A binder at this site on the bacterial UPF0102 protein CEN88_357 faces mixed chemistry: hydrophobic side chains on a set of strands lie beside exposed backbone groups, with acidic and basic residues close by. It has to cover the greasy surface without leaving buried polar groups unpaired. The binder here is a nanobody. All structures and outcomes below come from computational prediction, so real binding may differ.

Target sequence: MGDARKILGFRGEKRAVQFLVRKNYQILDQNLRLKFGEIDILAADGDDIVIVEVKTKTGDEMGNPLEQIDKKKRKKLLLLAREIYRLYPDRNIRIDAIGIEDNKIDHIKNAVGFE

Starting nanobody: QVQLVESGGGLVQAGGSLRLSCAVSGRSIIIRYMGWFRQAPGKEREFVATIDIVRGETLYADSVKGRFTISRDTAKNMVFLQMNSLKIEDTALYYCAVQLPSGDPSGYRPSSFDYWGQGTQVTVSS

In silico complex, binder last:
Amino acid sequence: MGDARKILGFRGEKRAVQFLVRKNYQILDQNLRLKFGEIDILAADGDDIVIVEVKTKTGDEMGNPLEQIDKKKRKKLLLLAREIYRLYPDRNIRIDAIGIEDNKIDHIKNAVGFE
Amino acid sequence: QVQLVESGGGLVQAGGSLRLSCAVSGRSIIIRYMGWFRQAPGKEREFVATIDIVRGETLYADSVKGRFTISRDTAKNMVFLQMNSLKIEDTALYYCAVQLPSGDPSGYRPSSFDYWGQGTQVTVSS
């Protein structure tokens, strides 16, 4: 029997993939390990390559996905975006967040911006 | 609008070498896999070598491992196949192929590849 947190995360990522597919995103990869970390979902939204961070909320957690992406994770996501840009240098690279809470899915486009 | 154009095929003696090239041109596309398949007369098209663009991994058919090397030019959307120590059984029409992103990607199944070149003939003689 697996860790309850790992099972919850797996279900959340599966729901996020299904949600993105319904929005006509193409799934490029899942749980992609790169030099600077792991990407939960790598997808295409038309011509855009999208790094998707998935956050599953429990009953005691409140707020949107952005409130749970700390400064350290934001830096890591930006480094991952640079790695993806090297693979697809003619594409716009975007970082989105998906928050999953029981019966709700929130999708925030450009949750981490390049400043 | 997407075109794959192979080059570098020809006639070579067993033990020799050839280098195949493939250029992807036309409308820009997002690529998941690219690489090489081959088909000998009377046989099914078979996997030779592919590159996973996202993960950077290379895949080789057992029959060519150690003799063939696949590489790409990331800036130019080109893929190459260096074929060394060629054998008579390597004689085939060699195809370049590209796979777009999908929910069930495969680096080795021909049915998973979306765009194909016309092929370049490689003939190995004794």
């Amino acid at each position: 029997m697996g860790d309850a947190r790992k099972i919850l995360g797996f279900r959340g990522e599966k729901r996020a993939v299904q949600f993105l597919v319904r929005k006509n995103y193409q799934i490029l990869d899942q749980n992609l390990r790169l030099k600077f970390g792991e990407i939960d979902i790598l997808a295409a939204d038309g011509d855009d390559i999208v790094i998707v961070e998935v956050k599953t909320k429990t009953g005691d957690e409140m707020g949107n996905p952005l409130e749970q992406i700390d400064k350290k994770k934001r830096k890591k996501l930006l480094l991952l975006a640079r790695e993806i840009y090297r693979l697809y240098p003619d594409r716009n690279i975007r970082i989105d967040a998906i928050g999953i809470e029981d019966n709700k899915i929130d999708h925030i486009k450009n949750a981490v911006g390049f400043e | 609008q997407v075109q794959l154009v192979e080059s570098g095929g020809g006639l070579v003696q067993a033990g020799g070498s050839l280098r195949l090239s493939c250029a992807v041109s036309g409308r820009s596309i997002i690529i998941r896999y690219m690489g090489w398949f081959r088909q000998a007369p009377g046989k099914e098209r078979e996997f030779v070598a592919t590159i996973d663009i996202v993960r950077g991994e290379t895949l080789y058919a057992d029959s060519v491992k150690g003799r063939f090397t696949i590489s790409r030019d990331t800036a130019k959307n080109m893929v190459f196949l260096q074929m060394n120590s060629l054998k008579i059984e390597d004689t085939a029409l060699y195809y370049c192929a590209v796979q777009l992103p999908s929910g069930d990607p495969s680096g080795y199944r021909p049915s998973s590849f979306d765009y194909w070149g016309q092929g370049t003939q490689v003939t190995v003689s004794s």

Numbering runs sequentially along each chain and follows no antibody scheme. At the start, the binder's CDR1 lies against target Y88, D90 and R91 and reaches across to target L28 and D29. CDR2 sits over target D29, L32 and Y88, while CDR3 touches target L28. Each step modifies the parent, meaning the best design so far.

## Step 1: S28G

S28G, in CDR1, ranks worse than the parent. The serine hydrogen-bonds to target D90 and R91, and the glycine variant cannot be placed reliably on the target. Losing the hydroxyl, loosening the loop, or both could be responsible. The serine stays.

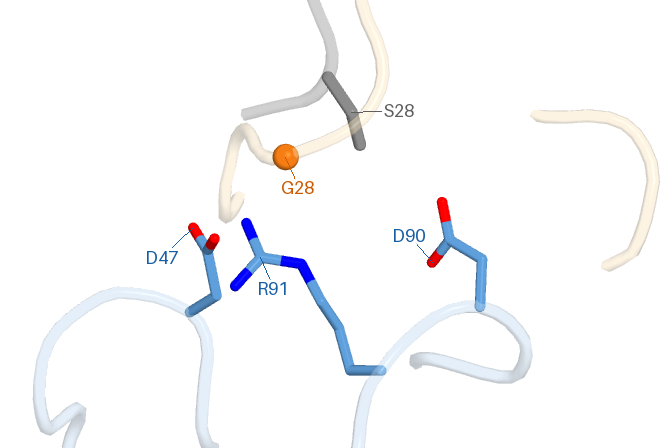
S28G beside target D47, D90 and R91, with the old side chain in gray, the new residue in orange and the target's residues in blue. These views use one predicted model apiece and draw its polar contacts as dashes; the description keeps to bonds found in a majority of the models.

## Step 2: P101F

The CDR3 replacement P101F underperforms in silico. Proline rests against target L28 and restricts its own loop's backbone. Phenylalanine leaves the binding arrangement uncertain, which suggests that a larger hydrophobic group is no substitute for that compact ring. It is dropped.

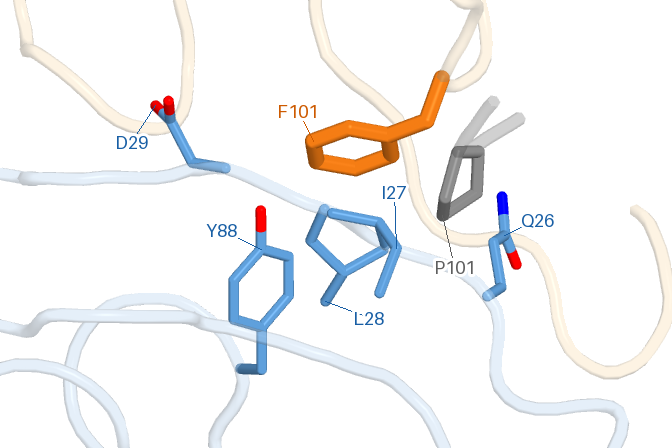
P101F with target Q26, I27, L28, D29 and Y88.

## Step 3: R32A

With R32A in CDR1, the nanobody is far less likely to bind, by the model. The arginine forms a salt bridge with target D29 and a hydrogen bond to the backbone of target L28. Alanine can supply neither, which probably explains why no dependable complex emerges. The parent keeps its arginine.

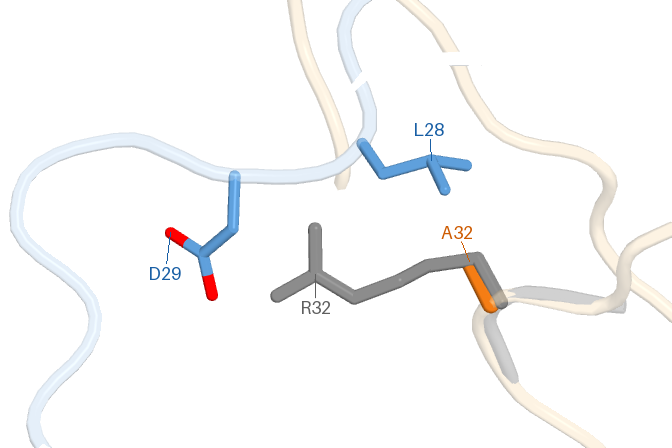
R32A superimposed on the parent's pose, with target L28 and D29.

## Step 4: L100T

L100T, in CDR3, outperforms the parent in silico. Neither residue makes a lasting contact with the target, but binder R32 and V54 both gain packing against target L28. The benefit may be indirect, with the smaller threonine letting the loops settle differently. This variant becomes the parent.

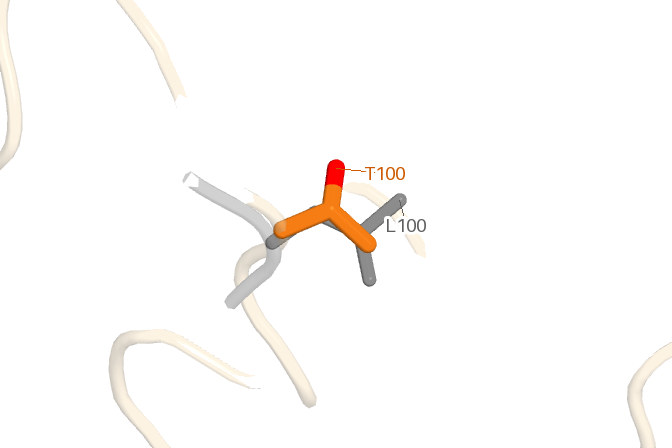
L100T, with no target residue near enough to show.

## Step 5: I31G and R55Y

Combining I31G in CDR1 with R55Y in CDR2 ranks far worse. In the parent, the backbone of I31 hydrogen-bonds to target Y88. Binder R55 pairs with target D29, hydrogen-bonds to the backbone of target Q30 and lies against target L32. The variant has no trustworthy placement and is discarded. Extra flexibility and lost charge are both plausible causes, and this step cannot separate them.

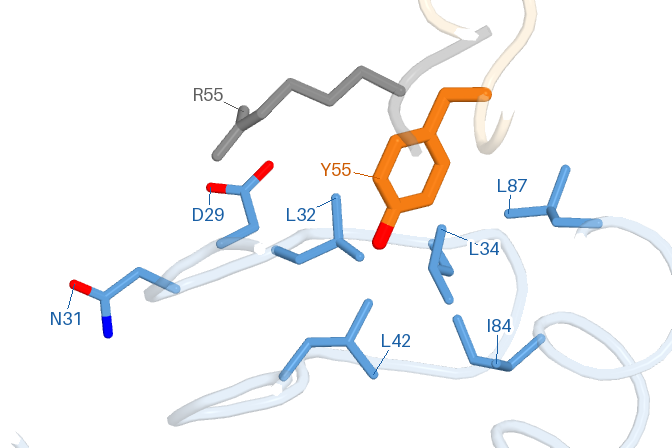
R55Y superimposed on the parent's pose, with target residues including D29, L32 and L42.

## Step 6: R55I

On its own, R55I underperforms by a wide margin in silico. Isoleucine remains hydrophobic enough for a neighbour like target L32, but it cannot reproduce the salt bridge to target D29 or the arginine's hydrogen bonding. The model finds no convincing fit, pointing to a need for arginine's charged tip. The parent stands.

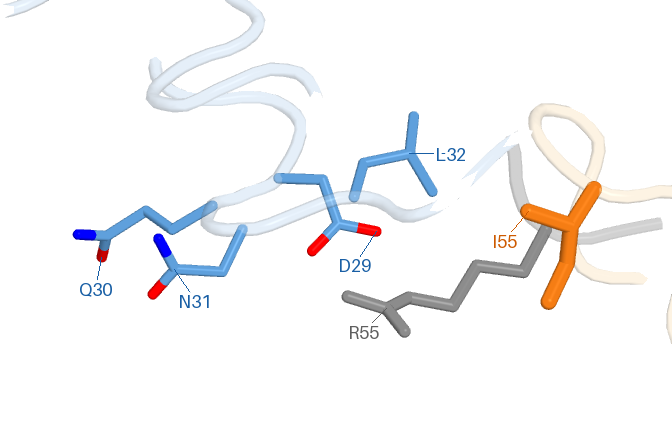
R55I overlaid on the parent's pose, with target D29, Q30, N31 and L32.

## Step 7: G103L

G103L, in CDR3, makes binding more likely, by the model. Glycine has no consistent partner, whereas leucine packs against target I27. Covering this hydrophobic strand residue is a reasonable explanation for the gain, and the replacement is carried forward.

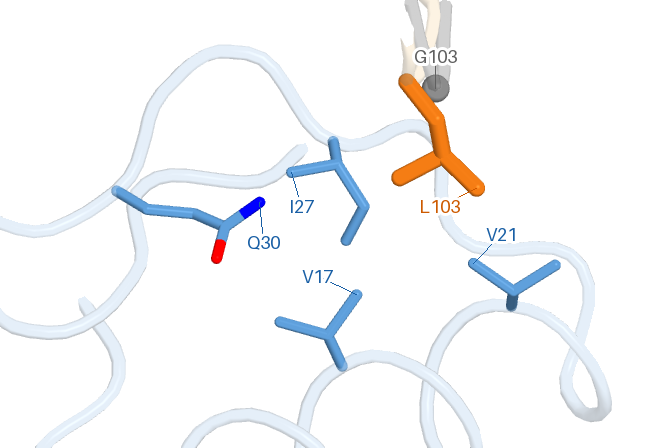
G103L with target V17, V21, I27 and Q30.

## Step 8: V54N and P101Y

V54N in CDR2 together with P101Y in CDR3 ranks far worse. Binder V54 nestles among target L28, D29, L32, L42 and Y88, and binder P101 meets target Q26 and L28. The variant's position on the target is unresolved. Asparagine seems poorly suited to such a greasy patch, and tyrosine resembles the earlier phenylalanine, but their separate costs are unknown. Neither is kept.

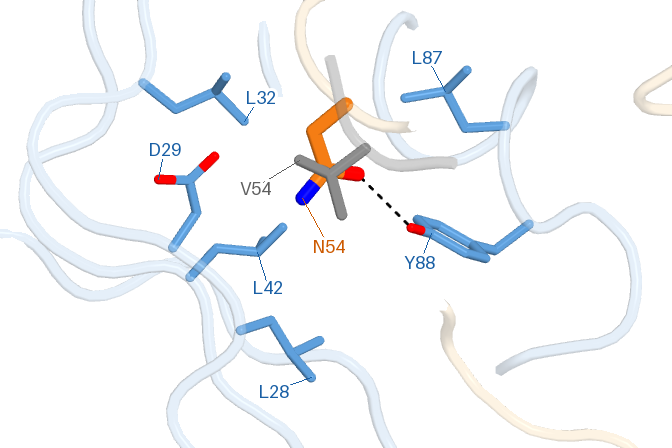
V54N with target L28, D29, L32, L42, L87 and Y88.

## Step 9: I31V

The CDR1 replacement I31V ranks about level with the parent. The hydrogen bond to target Y88 comes from the binder's backbone and survives the change, so isoleucine's extra carbon appears to matter little. The parent retains I31.

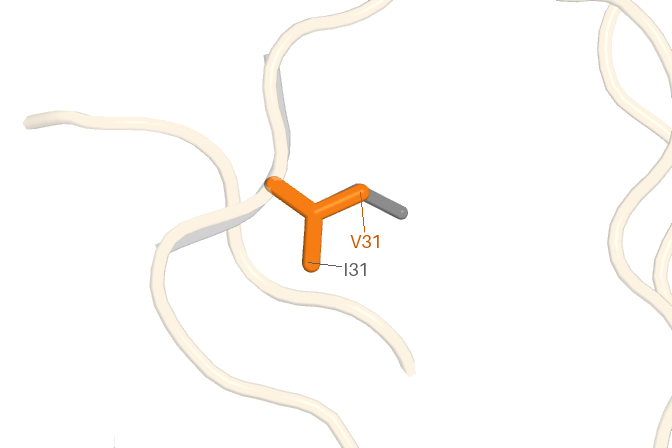
I31V, with no target residue within drawing range.

## Step 10: P101V

By the model, P101V leaves the nanobody less likely to bind. Proline's packing against target Q26 and L28 gives way to a glancing touch on target I27, and binder V54 loses contact with target D29. Binder R27 gains a salt bridge and a hydrogen bond with target D90, but also approaches the like charge of target R91. Since both small and large substitutes fall short, proline's particular shape probably matters, and it stays.

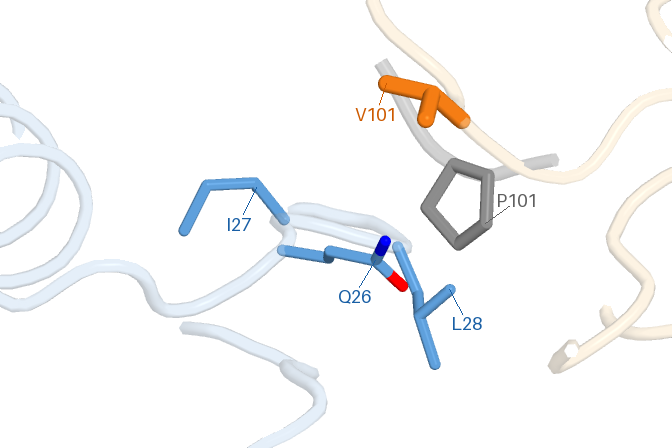
P101V with target Q26, I27 and L28.

## Step 11: S102R and D104Y

The CDR3 pair S102R and D104Y outperforms the parent in silico. Where serine only grazes target I27, binder R102 makes a backbone-to-backbone hydrogen bond with it. Binder position 104 has no stable contact before or after. The loop may sit better against the target strand, though neither replacement can be credited alone. Both are adopted.

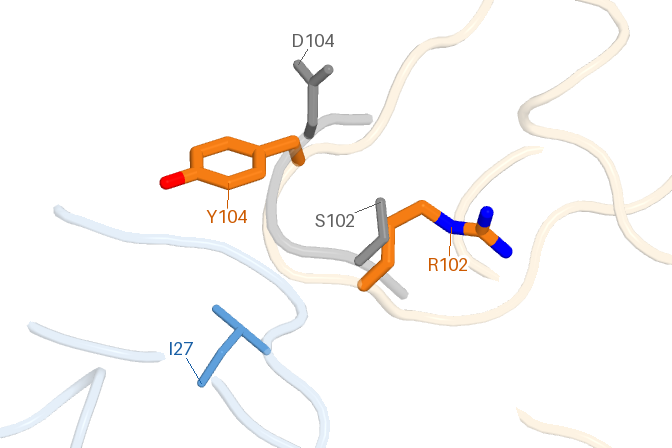
S102R and D104Y with target I27.

## Step 12: G56Q and Y108R

With G56Q in CDR2 and Y108R in CDR3, the design ranks better. Glutamine reaches target L87, adding packing that glycine lacks, while binder position 108 has no regular partner in either form. The new contact is the visible candidate, but an indirect contribution from Y108R remains possible. Both enter the parent.

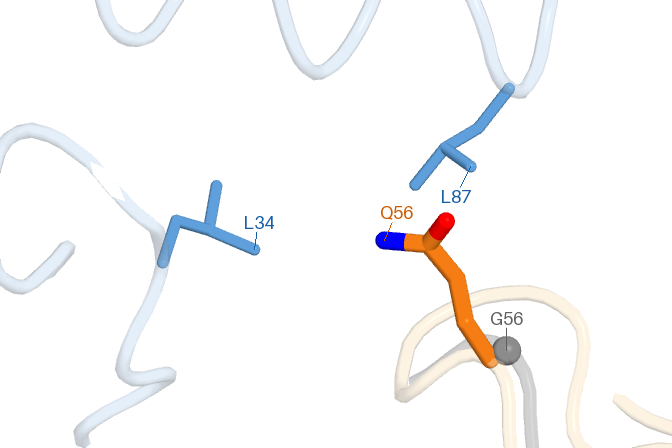
G56Q with target L34 and L87.

## Step 13: M34L and F113W

M34L in CDR1 plus F113W in CDR3 performs much like the parent in silico. Neither position engages the target steadily. Elsewhere, binder R27 gains a hydrogen bond to the backbone of target D90 while nearing the positive target R91, and binder I30 loses its packing against target Y88. These shifts may offset one another. The pair is left out.

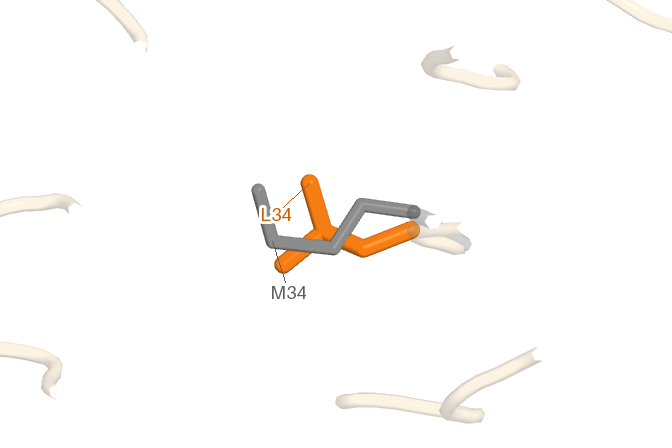
M34L, with no target residue close enough to appear.

## Step 14: I29V and R109S

After I29V in CDR1 and R109S in CDR3, binding is about as likely as before, by the model. Valine preserves the backbone hydrogen bond to target R91, and binder position 109 makes no persistent contact either way. The interface looks unchanged, and the parent carries on as it is.

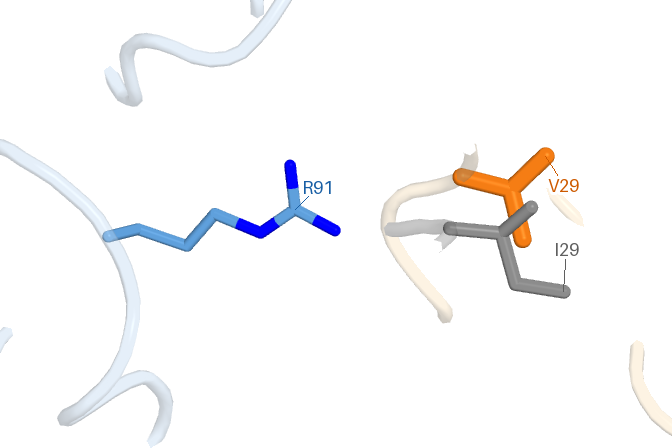
I29V with target R91.

## Step 15: S28T and R102S

S28T in CDR1 and the reversal R102S in CDR3 together rank about the same as the parent. Threonine only brushes target R91, where serine makes a hydrogen bond. Binder S102 keeps the backbone pairing with target I27, so that bond does not require arginine in this background. Neither replacement is taken up.

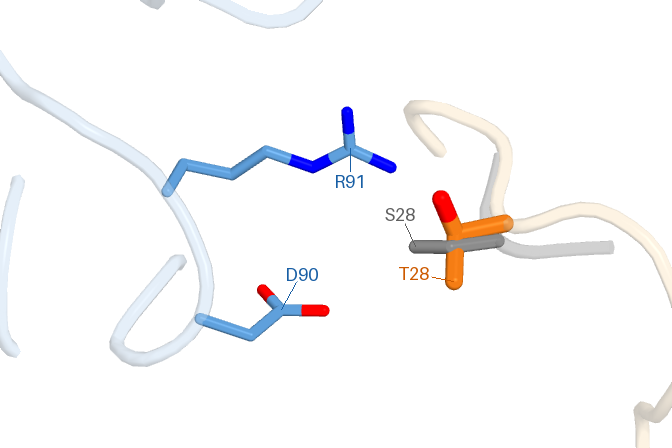
S28T with target D90 and R91.

## Step 16: I29F and L103Y

The combination of I29F in CDR1 and L103Y in CDR3 underperforms in silico. Binder F29 retains the backbone bond to target R91, binder Y103 touches target V17 as well as I27, and binder R27 gains a hydrogen bond to the backbone of target D90. These contacts do not explain the decline. Both replacements are set aside.

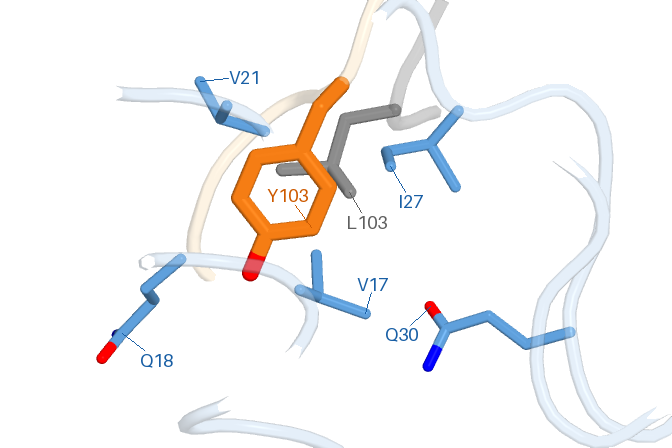
L103Y with target V17, Q18, V21, I27 and Q30.

## Step 17: I30M and R102G

I30M in CDR1 with R102G in CDR3 makes the design much less likely to bind, by the model. Methionine keeps isoleucine's contacts with target I49, Y88 and R91, but trades target L28 and D47 for A44. Glycine loses the backbone bond to target I27 and scarcely reaches it. Binder R32 and V54 also stop packing against target L28, and V54 loses target L42. Altered side-chain shape or a floppier CDR3 could each cause this wider loosening. The parent is retained.

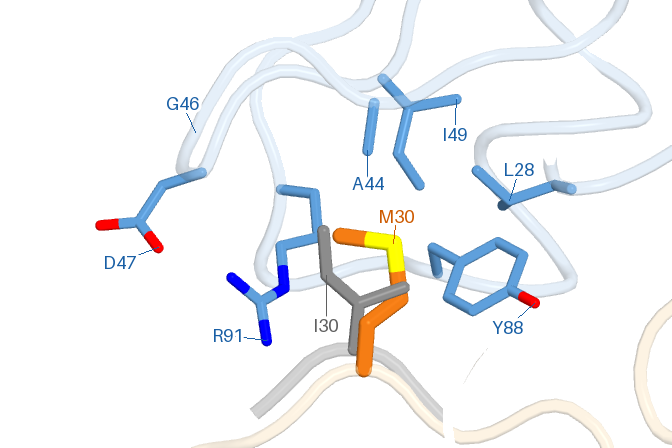
I30M with target residues including L28, A44, D47, I49, Y88 and R91.

## Step 18: R55I

R55I, repeated on the current parent, ranks far worse. The replacement removes the salt bridge to target D29, and again the model cannot settle on a bound arrangement. The contacts gained since step 6 apparently do not make up for it, so R55 stays.

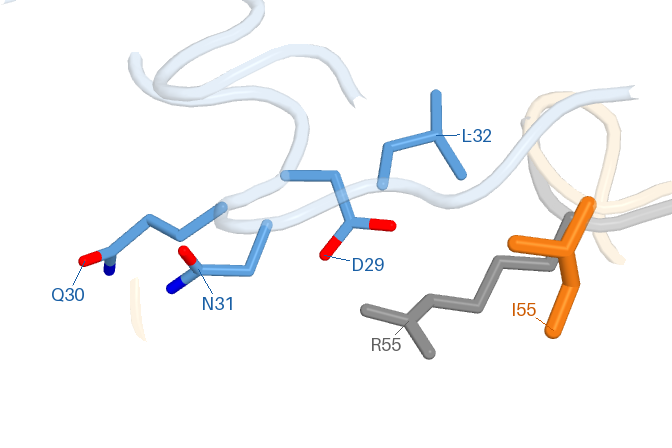
R55I laid over the parent's pose, with target D29, Q30, N31 and L32.

## The resulting design

The best design is the one from step 12, carrying G56Q, L100T, S102R, G103L, D104Y and Y108R. It ranks far better than the start, and its interface is predicted with confidence. All three CDRs take part, along with framework residue T74, which rests against target P89.

Final nanobody: QVQLVESGGGLVQAGGSLRLSCAVSGRSIIIRYMGWFRQAPGKEREFVATIDIVRQETLYADSVKGRFTISRDTAKNMVFLQMNSLKIEDTALYYCAVQTPRLYPSGRRPSSFDYWGQGTQVTVSS

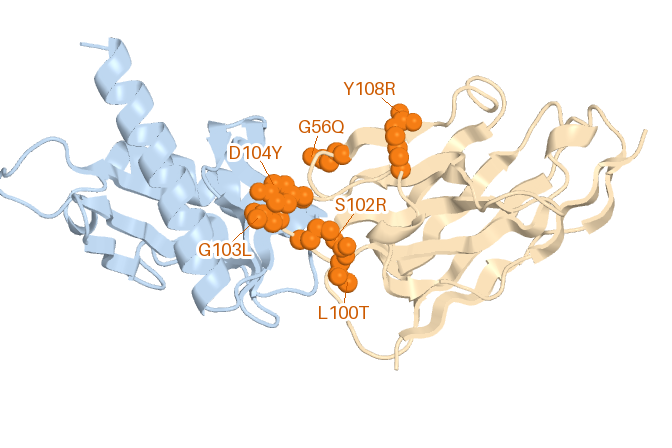
The whole final complex, with the target in pale blue, the binder in pale orange and the side chains that differ from the start as orange spheres.

## What this target wants

The predictions favor arginines at binder positions 32 and 55, both paired with target D29, next to branched hydrophobic residues. Binder V54 covers target L28, L32, L42 and Y88, and binder I30 fits against target L28, I49 and Y88, although each of these two is tested only alongside another replacement. In CDR3, the preferred arrangement is proline at 101, a backbone hydrogen bond from 102 to target I27, and leucine at 103 against that same residue. Threonine at binder position 100 seems to help indirectly, and glutamine at 56 may help by reaching target L87.

Binder positions 29, 31 and 102 bond through their backbones and allow some latitude, with valine tolerated at the first two and serine at the third. A small hydroxyl side chain suits binder position 28. The predictions argue against removing either arginine that pairs with target D29, replacing binder P101, or putting glycine at binder position 28. On the weaker evidence of paired replacements, they also discourage a polar residue at binder position 54, methionine at 30, aromatics at 29 and 103, and glycine at 31 or 102.